Interviewer: The target is a DUF6318 domain-containing protein from Cellulomonas: MPPVPGTDPTTRPQRPAAFDGPADKESAGAIAEYYLHLFAYAAATHDLDEMKELTSSTCTYCNKLIDLIEQYEAEGVVTEGGAIRVDDIAVMDRSDTLFTATVTYTQAASREIGPGGDVVAEGSGGKRVHEIDVLKHEGSWVVTAWLSR

The starting minibinder is: PDFDDSDDLEFLAAMIVAIASQLLRYLRRREAREDDDDDDGPSFDGVADDLTEAEFRSLLRQAARFMAAYAEVERREEEAQ

A model of the two together, with the target as the first chain:
């Protein structure tokens, strides 16, 4: 019953200042948070441009989510809900340029509405703890892995 | 033509490390949890977060391709000197 306050998923996230920042834990955390909001935005709007820009072919889970969003766009399925609130981020460096952000976040329930108005899928929402790997290379960041539990 | 862009070699190495790190964490997580998965249907909640055998092999093939590309750039740089 209580709604999960979060960023409206139909609002396009802005690139954080961390994009121009150094390869460090604080910047990596900001990039991982940005990427989560990009996912919610792409799910709600089918605008995958920025998410795809940041996604490496090595991120199997990322690419499965992108594929599903593309399928929904082709079928005229619209996602409602799914707002994300990031509750905590803990970052571990794997190297000078590769970082793992362990992100704790809460997602609102969601539903997928077909072109006829029928609900074709639902997401229950809830609290999640995921690992998102980010890599800084020559002024760009890329997401190389997303491990959900 | 000059192929001495060390940024390409650094990127390729970083991608190899990224794959290895991901696979090690996957293997540790797989050993720690019970083997059950009820992924069914095309919902975001239903998207599998673990690697199938095919996906695991695909990551290994990607790593092999990055290693081969690394070796080829290195060879071209040596020839250009």
């Amino acid at each position: 019953m209580p709604p999960v306050p979060g960023t409206d998923p139909t609002t396009r996230p802005q690139r954080p200042a961390a994009f121009d920042g150094p390869a460090d834990k604080e910047s990596a955390g900001a990039i991982a948070e940005y990427y989560l909001h990009l996912f919610a935005y792409a799910a709600a709007t089918h605008d995958l441009d920025e998410m795809k820009e940041l996604t490496s072919s090595t991120c199997t889970y990322c690419n499965k989510l992108i594929d599903l969003i593309e399928q929904y766009e082709a079928e005229g399925v619209v996602t409602e809900g799914g707002a994300i609130r990031v509750d905590d981020i803990a970052v571990m460096d794997r190297s000078d340029t590769l970082f793992t952000a362990t992100v704790t976040y809460t997602q609102a329930a969601s539903r997928e509405i077909g072109p006829g108005g029928d609900v074709v899928a639902e997401g229950s929402g809830g609290k999640r703890v995921h690992e998102i790997d980010v890599l800084k290379h020559e002024g760009s960041w890329v997401v190389t892995a997303w491990l959900s539990r | 033509p000059d192929f001495d862009d060390s940024d390409d070699l650094e990127f390729l190495a970083a991608m190899i490390v990224a794959i290895a790190s991901q696979l090690l964490r996957y293997l540790r997580r797989r050993e720690a949890r019970e083997d059950d998965d009820d992924d069914d249907g095309p919902s975001f909640d239903g998207v599998a977060d673990d690697l199938t055998e095919a996906e695991f092999r695909s990551l290994l093939r990607q790593a092999a391709r990055f290693m081969a590309a690394y070796a080829e750039v290195e060879r071209r740089e040596e020839e250009a000197q």

Designer: Every structure and binding outcome here comes from computation, with nothing measured.

Interviewer: The first step is Asp7Asn + Ala18Leu. The binder's Asp7 lies in a loop against the like-charged target Glu138, and Ala18, in its first helix, rests on target Leu98 and Thr144. What happens?

Designer: Predicted affinity falls sharply. The binder adopts a different pose, and neither new residue keeps a steady contact. Leucine may be too large for the space alanine fills, though the two mutations cannot be judged separately.

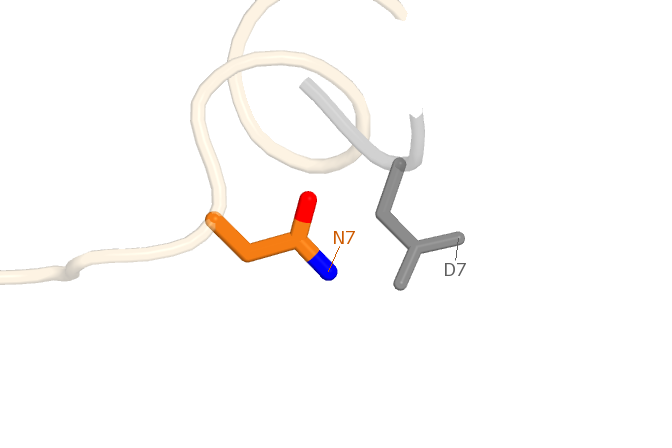
Asp7Asn is shown with the old binder laid onto the new pose, the old side chain gray and the new orange; target residues, blue in close-ups, are too distant to draw. The close-ups each come from a single predicted structure, whose polar contacts are dashed; the text follows the consensus of the predictions, so the two can differ.

Interviewer: Back on the starting design, what about Ser43Gln? This loop serine only grazes target Leu68, Tyr72, Ala121 and Glu122.

Designer: Predicted affinity falls. Gln43 lies against target Phe39, and its backbone hydrogen-bonds to Tyr61. However, the binder's Pro42 and Asp45 lose their hydrogen bonds to target Tyr72 and Ser124, so the rearranged loop seems to give up more than it gains.

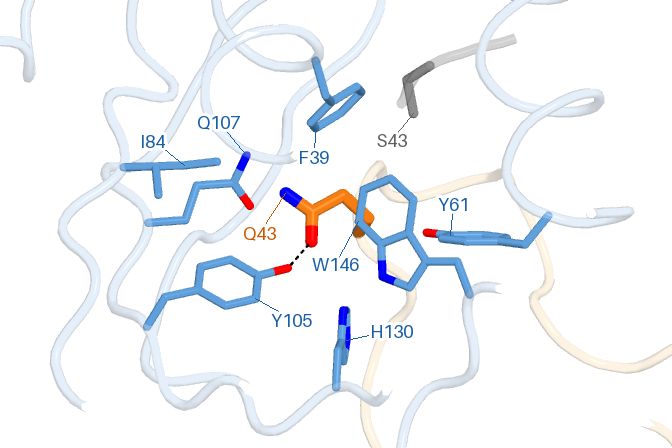
Ser43Gln is overlaid on the new pose near target Phe39, Tyr61 and Trp146.

Interviewer: Pro42Tyr + Phe44Val changes the same loop. Pro42's backbone bonds to target Tyr72, while Phe44 nestles among target Phe39, Ala43, Leu68, Ile69, Tyr72 and Glu112.

Designer: The pair lowers predicted affinity, and the pose shifts. Tyr42 just brushes target Arg128; Val44 touches target Phe39 and Arg128 and bonds through its backbone to Tyr61. Taking a large ring out of a mostly hydrophobic pocket is a plausible cost, but so is losing proline's rigidity.

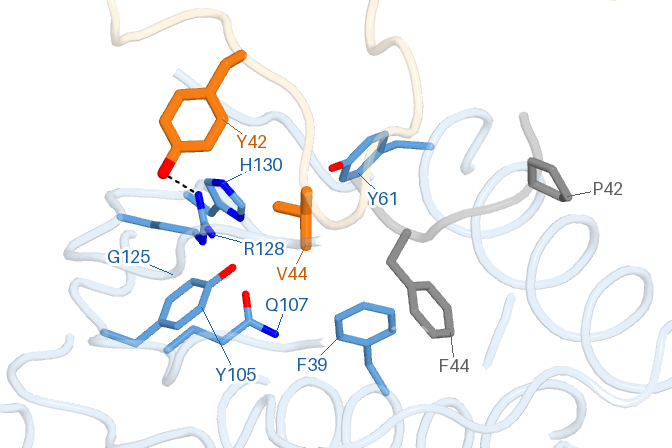
Pro42Tyr + Phe44Val is overlaid on the new pose beside target Phe39, Tyr61 and Arg128.

Interviewer: How does Arg29Phe fare? That arginine, in the first helix, leans on target Leu147 and Arg149.

Designer: Predicted affinity rises, making this the best design so far. Phe29 keeps both partners, probably offering a better nonpolar surface without placing a positive charge beside target Arg149. Elsewhere, the binder's Pro1 meets target Glu53, its Phe3 meets target Val142, and its Ser21 hydrogen-bonds to target Arg94.

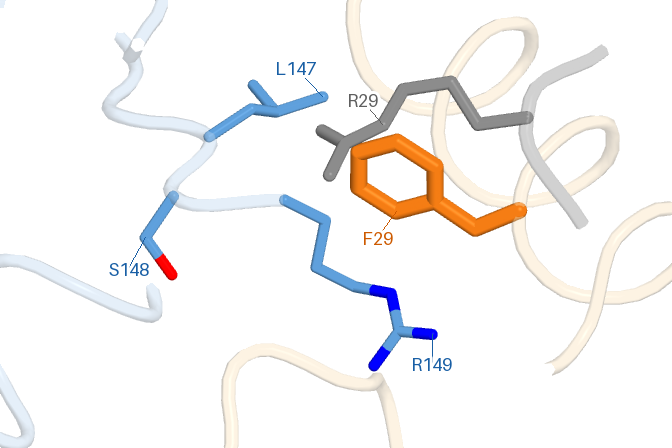
Arg29Phe appears with target Leu147, Ser148 and Arg149.

Interviewer: With Phe29 carried forward, the next step is Phe11Tyr, where the first helix covers target Leu135 and His137.

Designer: Here predicted affinity falls. Tyr11 touches the same residues, while the binder's Pro1, Phe3 and Met15 lose contact with target Glu53, Val142 and Thr144, respectively. The local contacts don't explain why an added hydroxyl would do that.

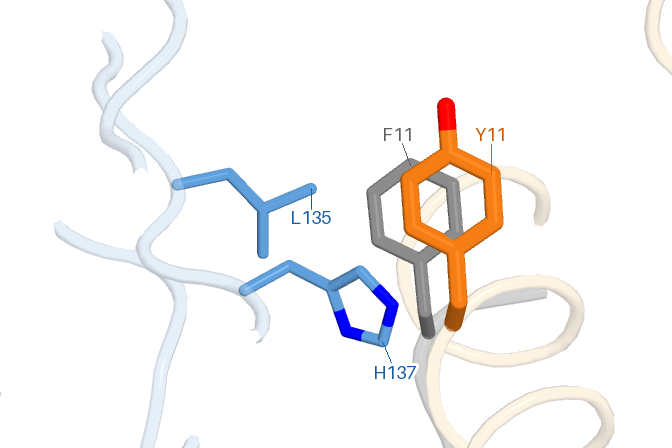
Phe11Tyr appears beside target Leu135 and His137.

Interviewer: And Leu51Glu? This loop leucine sits against target Thr60.

Designer: There is a steep fall in predicted affinity. Glu51 finds no stable partner, the pose moves, and the bond between binder Ser21 and target Arg94 disappears. Leucine's nonpolar contact may help seat the loop, a job poorly suited to a charged group that prefers water.

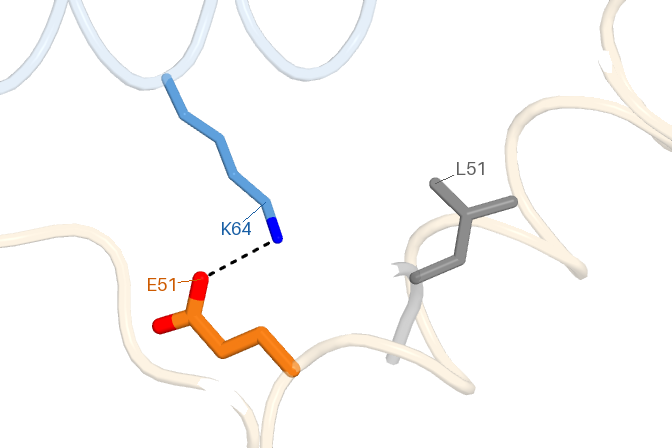
Leu51Glu is overlaid on the new pose with target Lys64.

Interviewer: What does Met15Phe do? The methionine extends from the first helix to target Leu135 and Thr144.

Designer: Predicted affinity falls a long way. Phe15 reaches both residues, but the binder's Gln22 loses its hydrogen bond to the backbone of target Thr144, and its Pro1 and Phe3 lose contacts too. A rigid ring may fit less easily than a flexible chain and disturb how the helix sits.

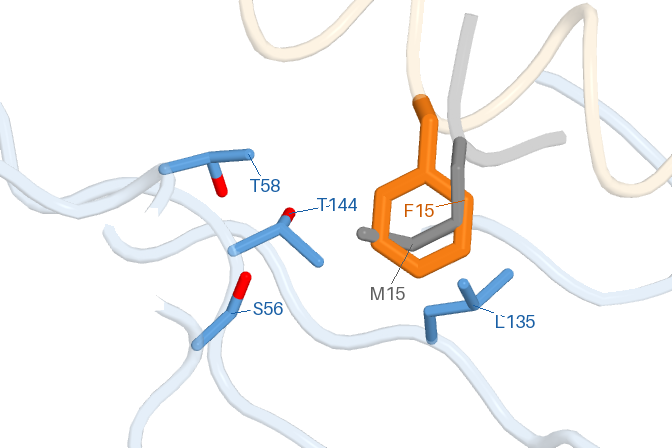
Met15Phe is shown among target Ser56, Thr58, Leu135 and Thr144.

Interviewer: Next comes Ser21Thr + Phe29Arg. In the first helix, Ser21 hydrogen-bonds to target Arg94, and Phe29 rests on target Leu147 and Arg149.

Designer: Together they send predicted affinity far down. Thr21 only skims target Asp133, Arg29 has no lasting contact, and binder Gln22 again loses its bond to target Thr144. Undoing the earlier gain at position 29 probably contributes, though threonine's share is unknown.

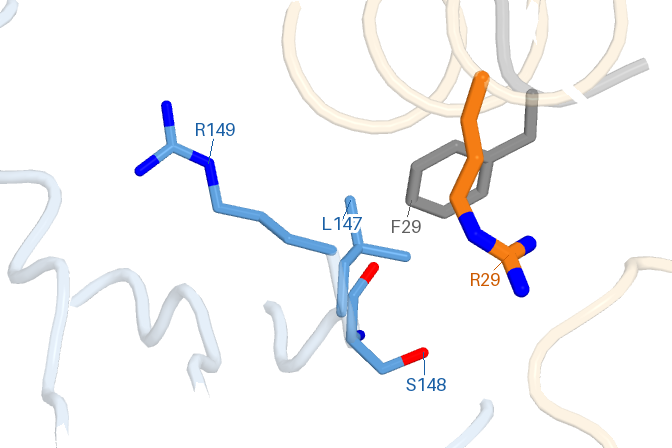
Phe29Arg appears with target Leu147, Ser148 and Arg149.

Interviewer: What about Phe29Asp + Phe44Ile? That replaces both the ring on target Leu147 and Arg149 and the ring in the pocket around target Phe39 and Tyr72.

Designer: Predicted affinity falls sharply, with a shift in pose. Asp29 holds no steady contact. Ile44 still touches target Phe39, Leu68, Ile69 and Tyr72, but no longer Ala43 or Glu112. Aspartate might seem a natural partner for target Arg149, yet it may be too short and polar to replace the ring's packing. Either mutation could be responsible.

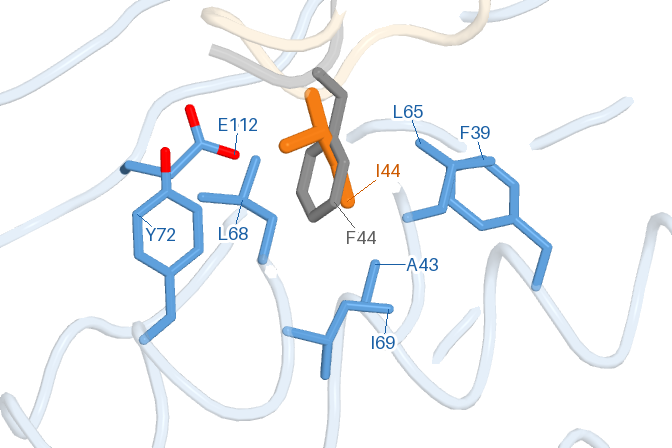
Phe44Ile is shown among target Phe39, Leu68, Ile69 and Tyr72.

Interviewer: Then how does Phe44Ile do alone, replacing that same pocket ring while the binder keeps Phe29?

Designer: Predicted affinity still falls, though less severely. Ile44 now lies against target Phe39, Tyr61, Leu65 and Trp146, and the binder's Pro42, Asp45 and Asp49 lose hydrogen bonds. I infer that phenylalanine fills the pocket in a way that keeps the loop aligned. The comparison also suggests that Asp29 adds its own penalty in the previous step.

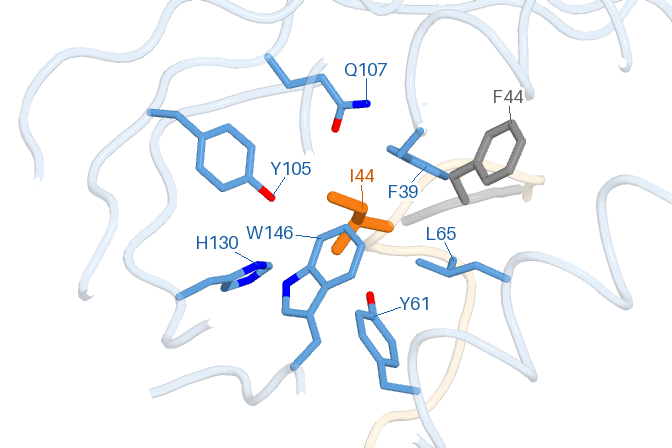
Phe44Ile is overlaid on the new pose near target Phe39, Tyr61, Leu65 and Trp146.

Interviewer: The next step is Phe29Tyr + Ala48Thr. Phe29 contacts target Leu147 and Arg149, and the loop's Ala48 bonds through its backbone to target Lys64.

Designer: Predicted affinity rises, and this becomes the best design so far. Tyr29 lies against target Glu131 and Arg149 and hydrogen-bonds to the glutamate, while Thr48 preserves the backbone bond. Binder Arg33 gains a bond to the backbone of target Ser148, although binder Ser21 loses its bond to target Arg94. A ring with a polar tip plausibly suits this charged patch, but this step alone cannot assign the credit.

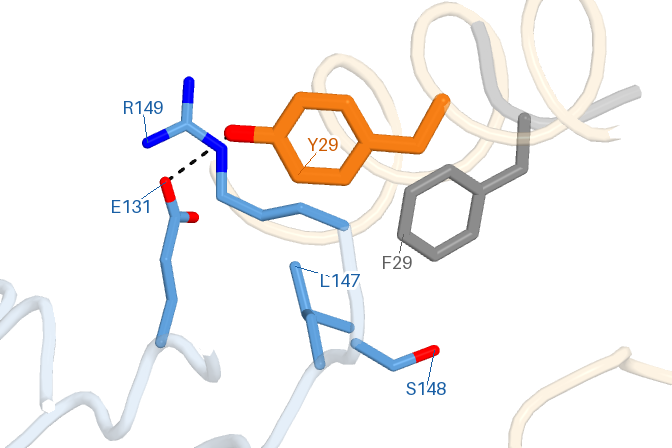
Phe29Tyr appears with target Glu131, Leu147, Ser148 and Arg149.

Interviewer: Keeping Tyr29 and Thr48, what follows from Phe3Leu? Phe3, in the binder's opening loop, touches target His137 and Val142.

Designer: Predicted affinity stays about level, so the mutation is not kept. Leu3 makes only glancing contact with target Ser56 and Val142, which suggests that the ring's packing here contributes little.

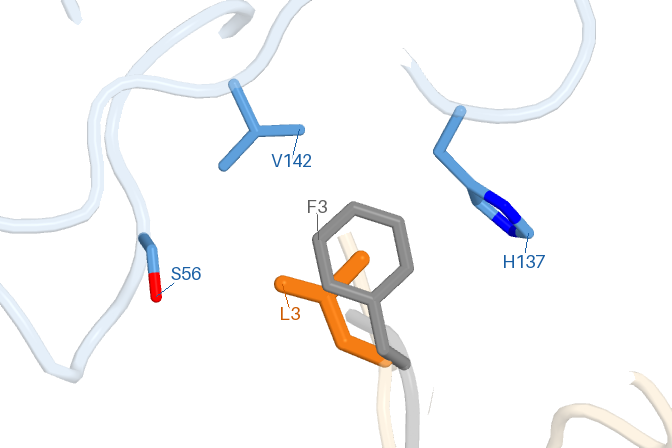
Phe3Leu is shown near target Ser56, His137 and Val142.

Interviewer: And Phe11Tyr + Tyr29Phe? Phe11 covers target Leu135 and His137, while Tyr29 bonds to target Glu131 and leans on Arg149.

Designer: That combination lowers predicted affinity. Tyr11 keeps the same partners. Phe29 touches target Glu131, Leu147 and Arg149 but cannot make the hydrogen bond, and binder Arg33 loses its bond to target Ser148. The missing hydroxyl at position 29 is a reasonable suspect, though position 11 changes too.

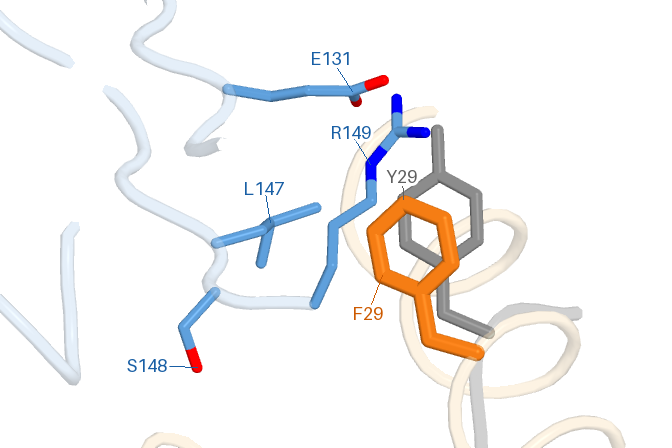
Tyr29Phe appears with target Glu131, Leu147, Ser148 and Arg149.

Interviewer: What happens with Val17Leu? This valine in the first helix scarcely reaches target Leu98.

Designer: Predicted affinity hardly moves, and valine stays. The longer Leu17 settles against target Arg94 and Leu98, but binder Asp45 loses its salt bridge to target Arg128, and binder Arg33 its bond to target Ser148. The gains and losses may cancel.

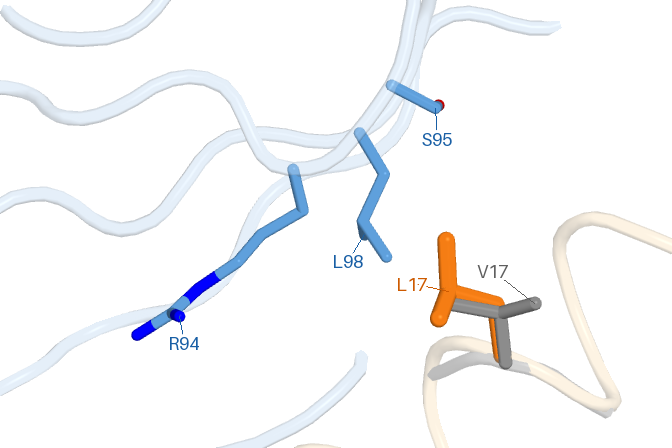
Val17Leu is shown beside target Arg94, Ser95 and Leu98.

Interviewer: Ser43Thr returns to the loop serine that lightly brushes target Leu68, Tyr72, Ala121 and Glu122. How does it compare?

Designer: Predicted affinity is essentially unchanged, so serine remains. Yet Thr43 contacts target Phe39, Tyr105 and Trp146, hydrogen-bonds to target Tyr105 and His130, and uses its backbone to bond to target Tyr61 and Gln107. Those contacts don't explain the flat result. Perhaps moving the loop and stripping water from polar groups costs as much as they return.

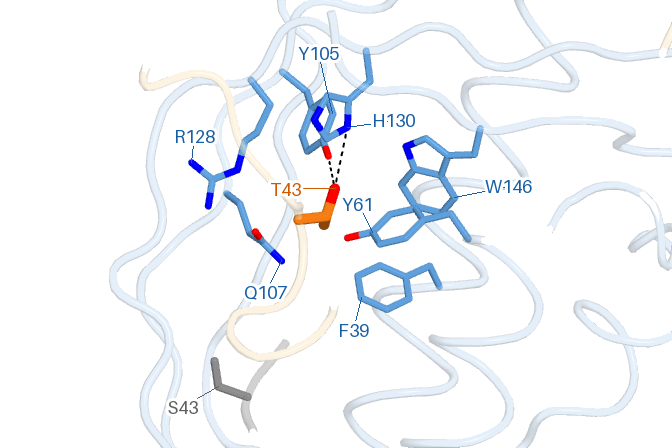
Ser43Thr is overlaid on the new pose among target Phe39, Tyr61, Tyr105, Gln107, His130 and Trp146.

Interviewer: What about Phe3Lys + Met15Arg? Phe3 lies on target His137 and Val142, and Met15 on target Leu135 and Thr144.

Designer: The pair leaves predicted affinity about where it is and is not carried forward. Lys3 only grazes target Glu138, while Arg15 touches target Leu135 and hydrogen-bonds to Ser56. Binder Asp2 gains bonds to target Ser56 and Ser57, possibly offsetting those lost by binder Gln22 and Thr48. Flexible arginine may fit position 15 more easily than phenylalanine does, though the second mutation clouds that comparison.

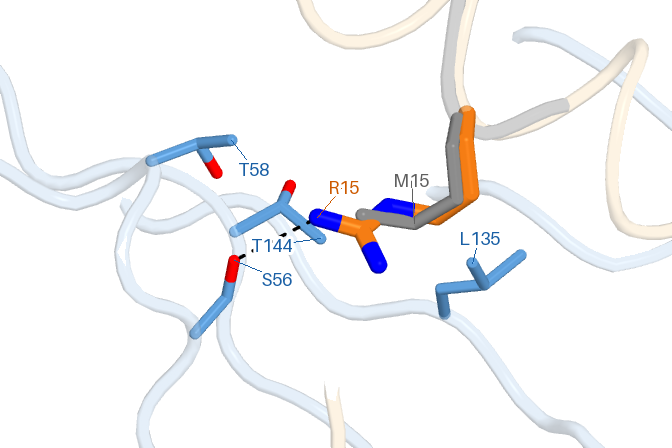
Met15Arg is shown among target Ser56, Thr58, Leu135 and Thr144.

Interviewer: Now Phe11Tyr comes alone, on the design with Tyr29 and Thr48. The original ring again sits on target Leu135 and His137.

Designer: Predicted affinity holds roughly steady, and Phe11 stays. Tyr11 keeps both contacts, so its earlier penalty seems to depend on the surrounding design or on variation between predictions. Since adding Tyr29Phe to this same mutation does lower predicted affinity, the Tyr29 hydroxyl probably matters.

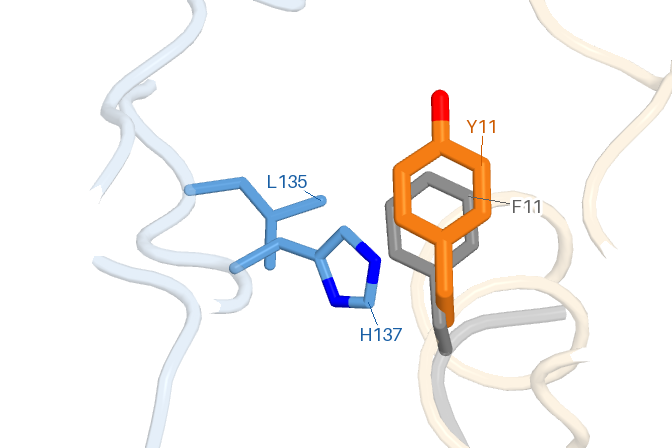
Phe11Tyr appears beside target Leu135 and His137.

Interviewer: Which design comes out best overall?

Designer: The one carrying Arg29Tyr + Ala48Thr relative to the start. It has higher predicted affinity than the starting design and a confidently modelled interface. Its sequence is: PDFDDSDDLEFLAAMIVAIASQLLRYLRYREAREDDDDDDGPSFDGVTDDLTEAEFRSLLRQAARFMAAYAEVERREEEAQ

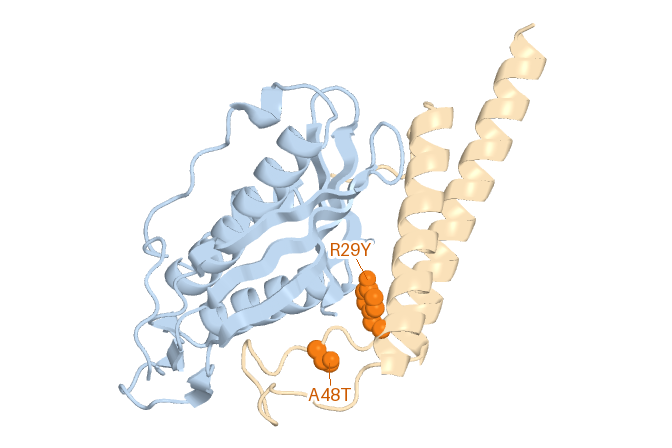
The whole final complex shows the target in pale blue and the binder in pale orange, with the side chains from Arg29Tyr + Ala48Thr as orange spheres.

Interviewer: So what does this target want from a binder?

Designer: The predictions favor an aromatic ring at binder position 29, especially tyrosine, which can lie against target Arg149 while bonding to Glu131. In the long loop, they favor phenylalanine at 44 for the pocket around target Phe39, and leucine at 51 against target Thr60. Along the first helix, they support keeping Phe11, a flexible chain such as methionine at 15, and probably a small residue at 18.

Polar contacts surround that packing. Binder Gln22 bonds to the backbone of target Thr58 and Thr144, and binder Gln62 to target Ser57. Salt bridges join binder Arg25 to target Glu131 and Asp133, binder Asp45 to target Arg128, and binder Glu55 to target Lys64. No step mutates these, so their importance is inferred from the models alone.

The predictions disfavor arginine or aspartate at binder position 29, glutamate at 51, phenylalanine at 15, glutamine at 43 and smaller branched side chains at 44. Extra contacts at 17 or 43 bring no predicted gain, so each new contact is best weighed against what it displaces elsewhere.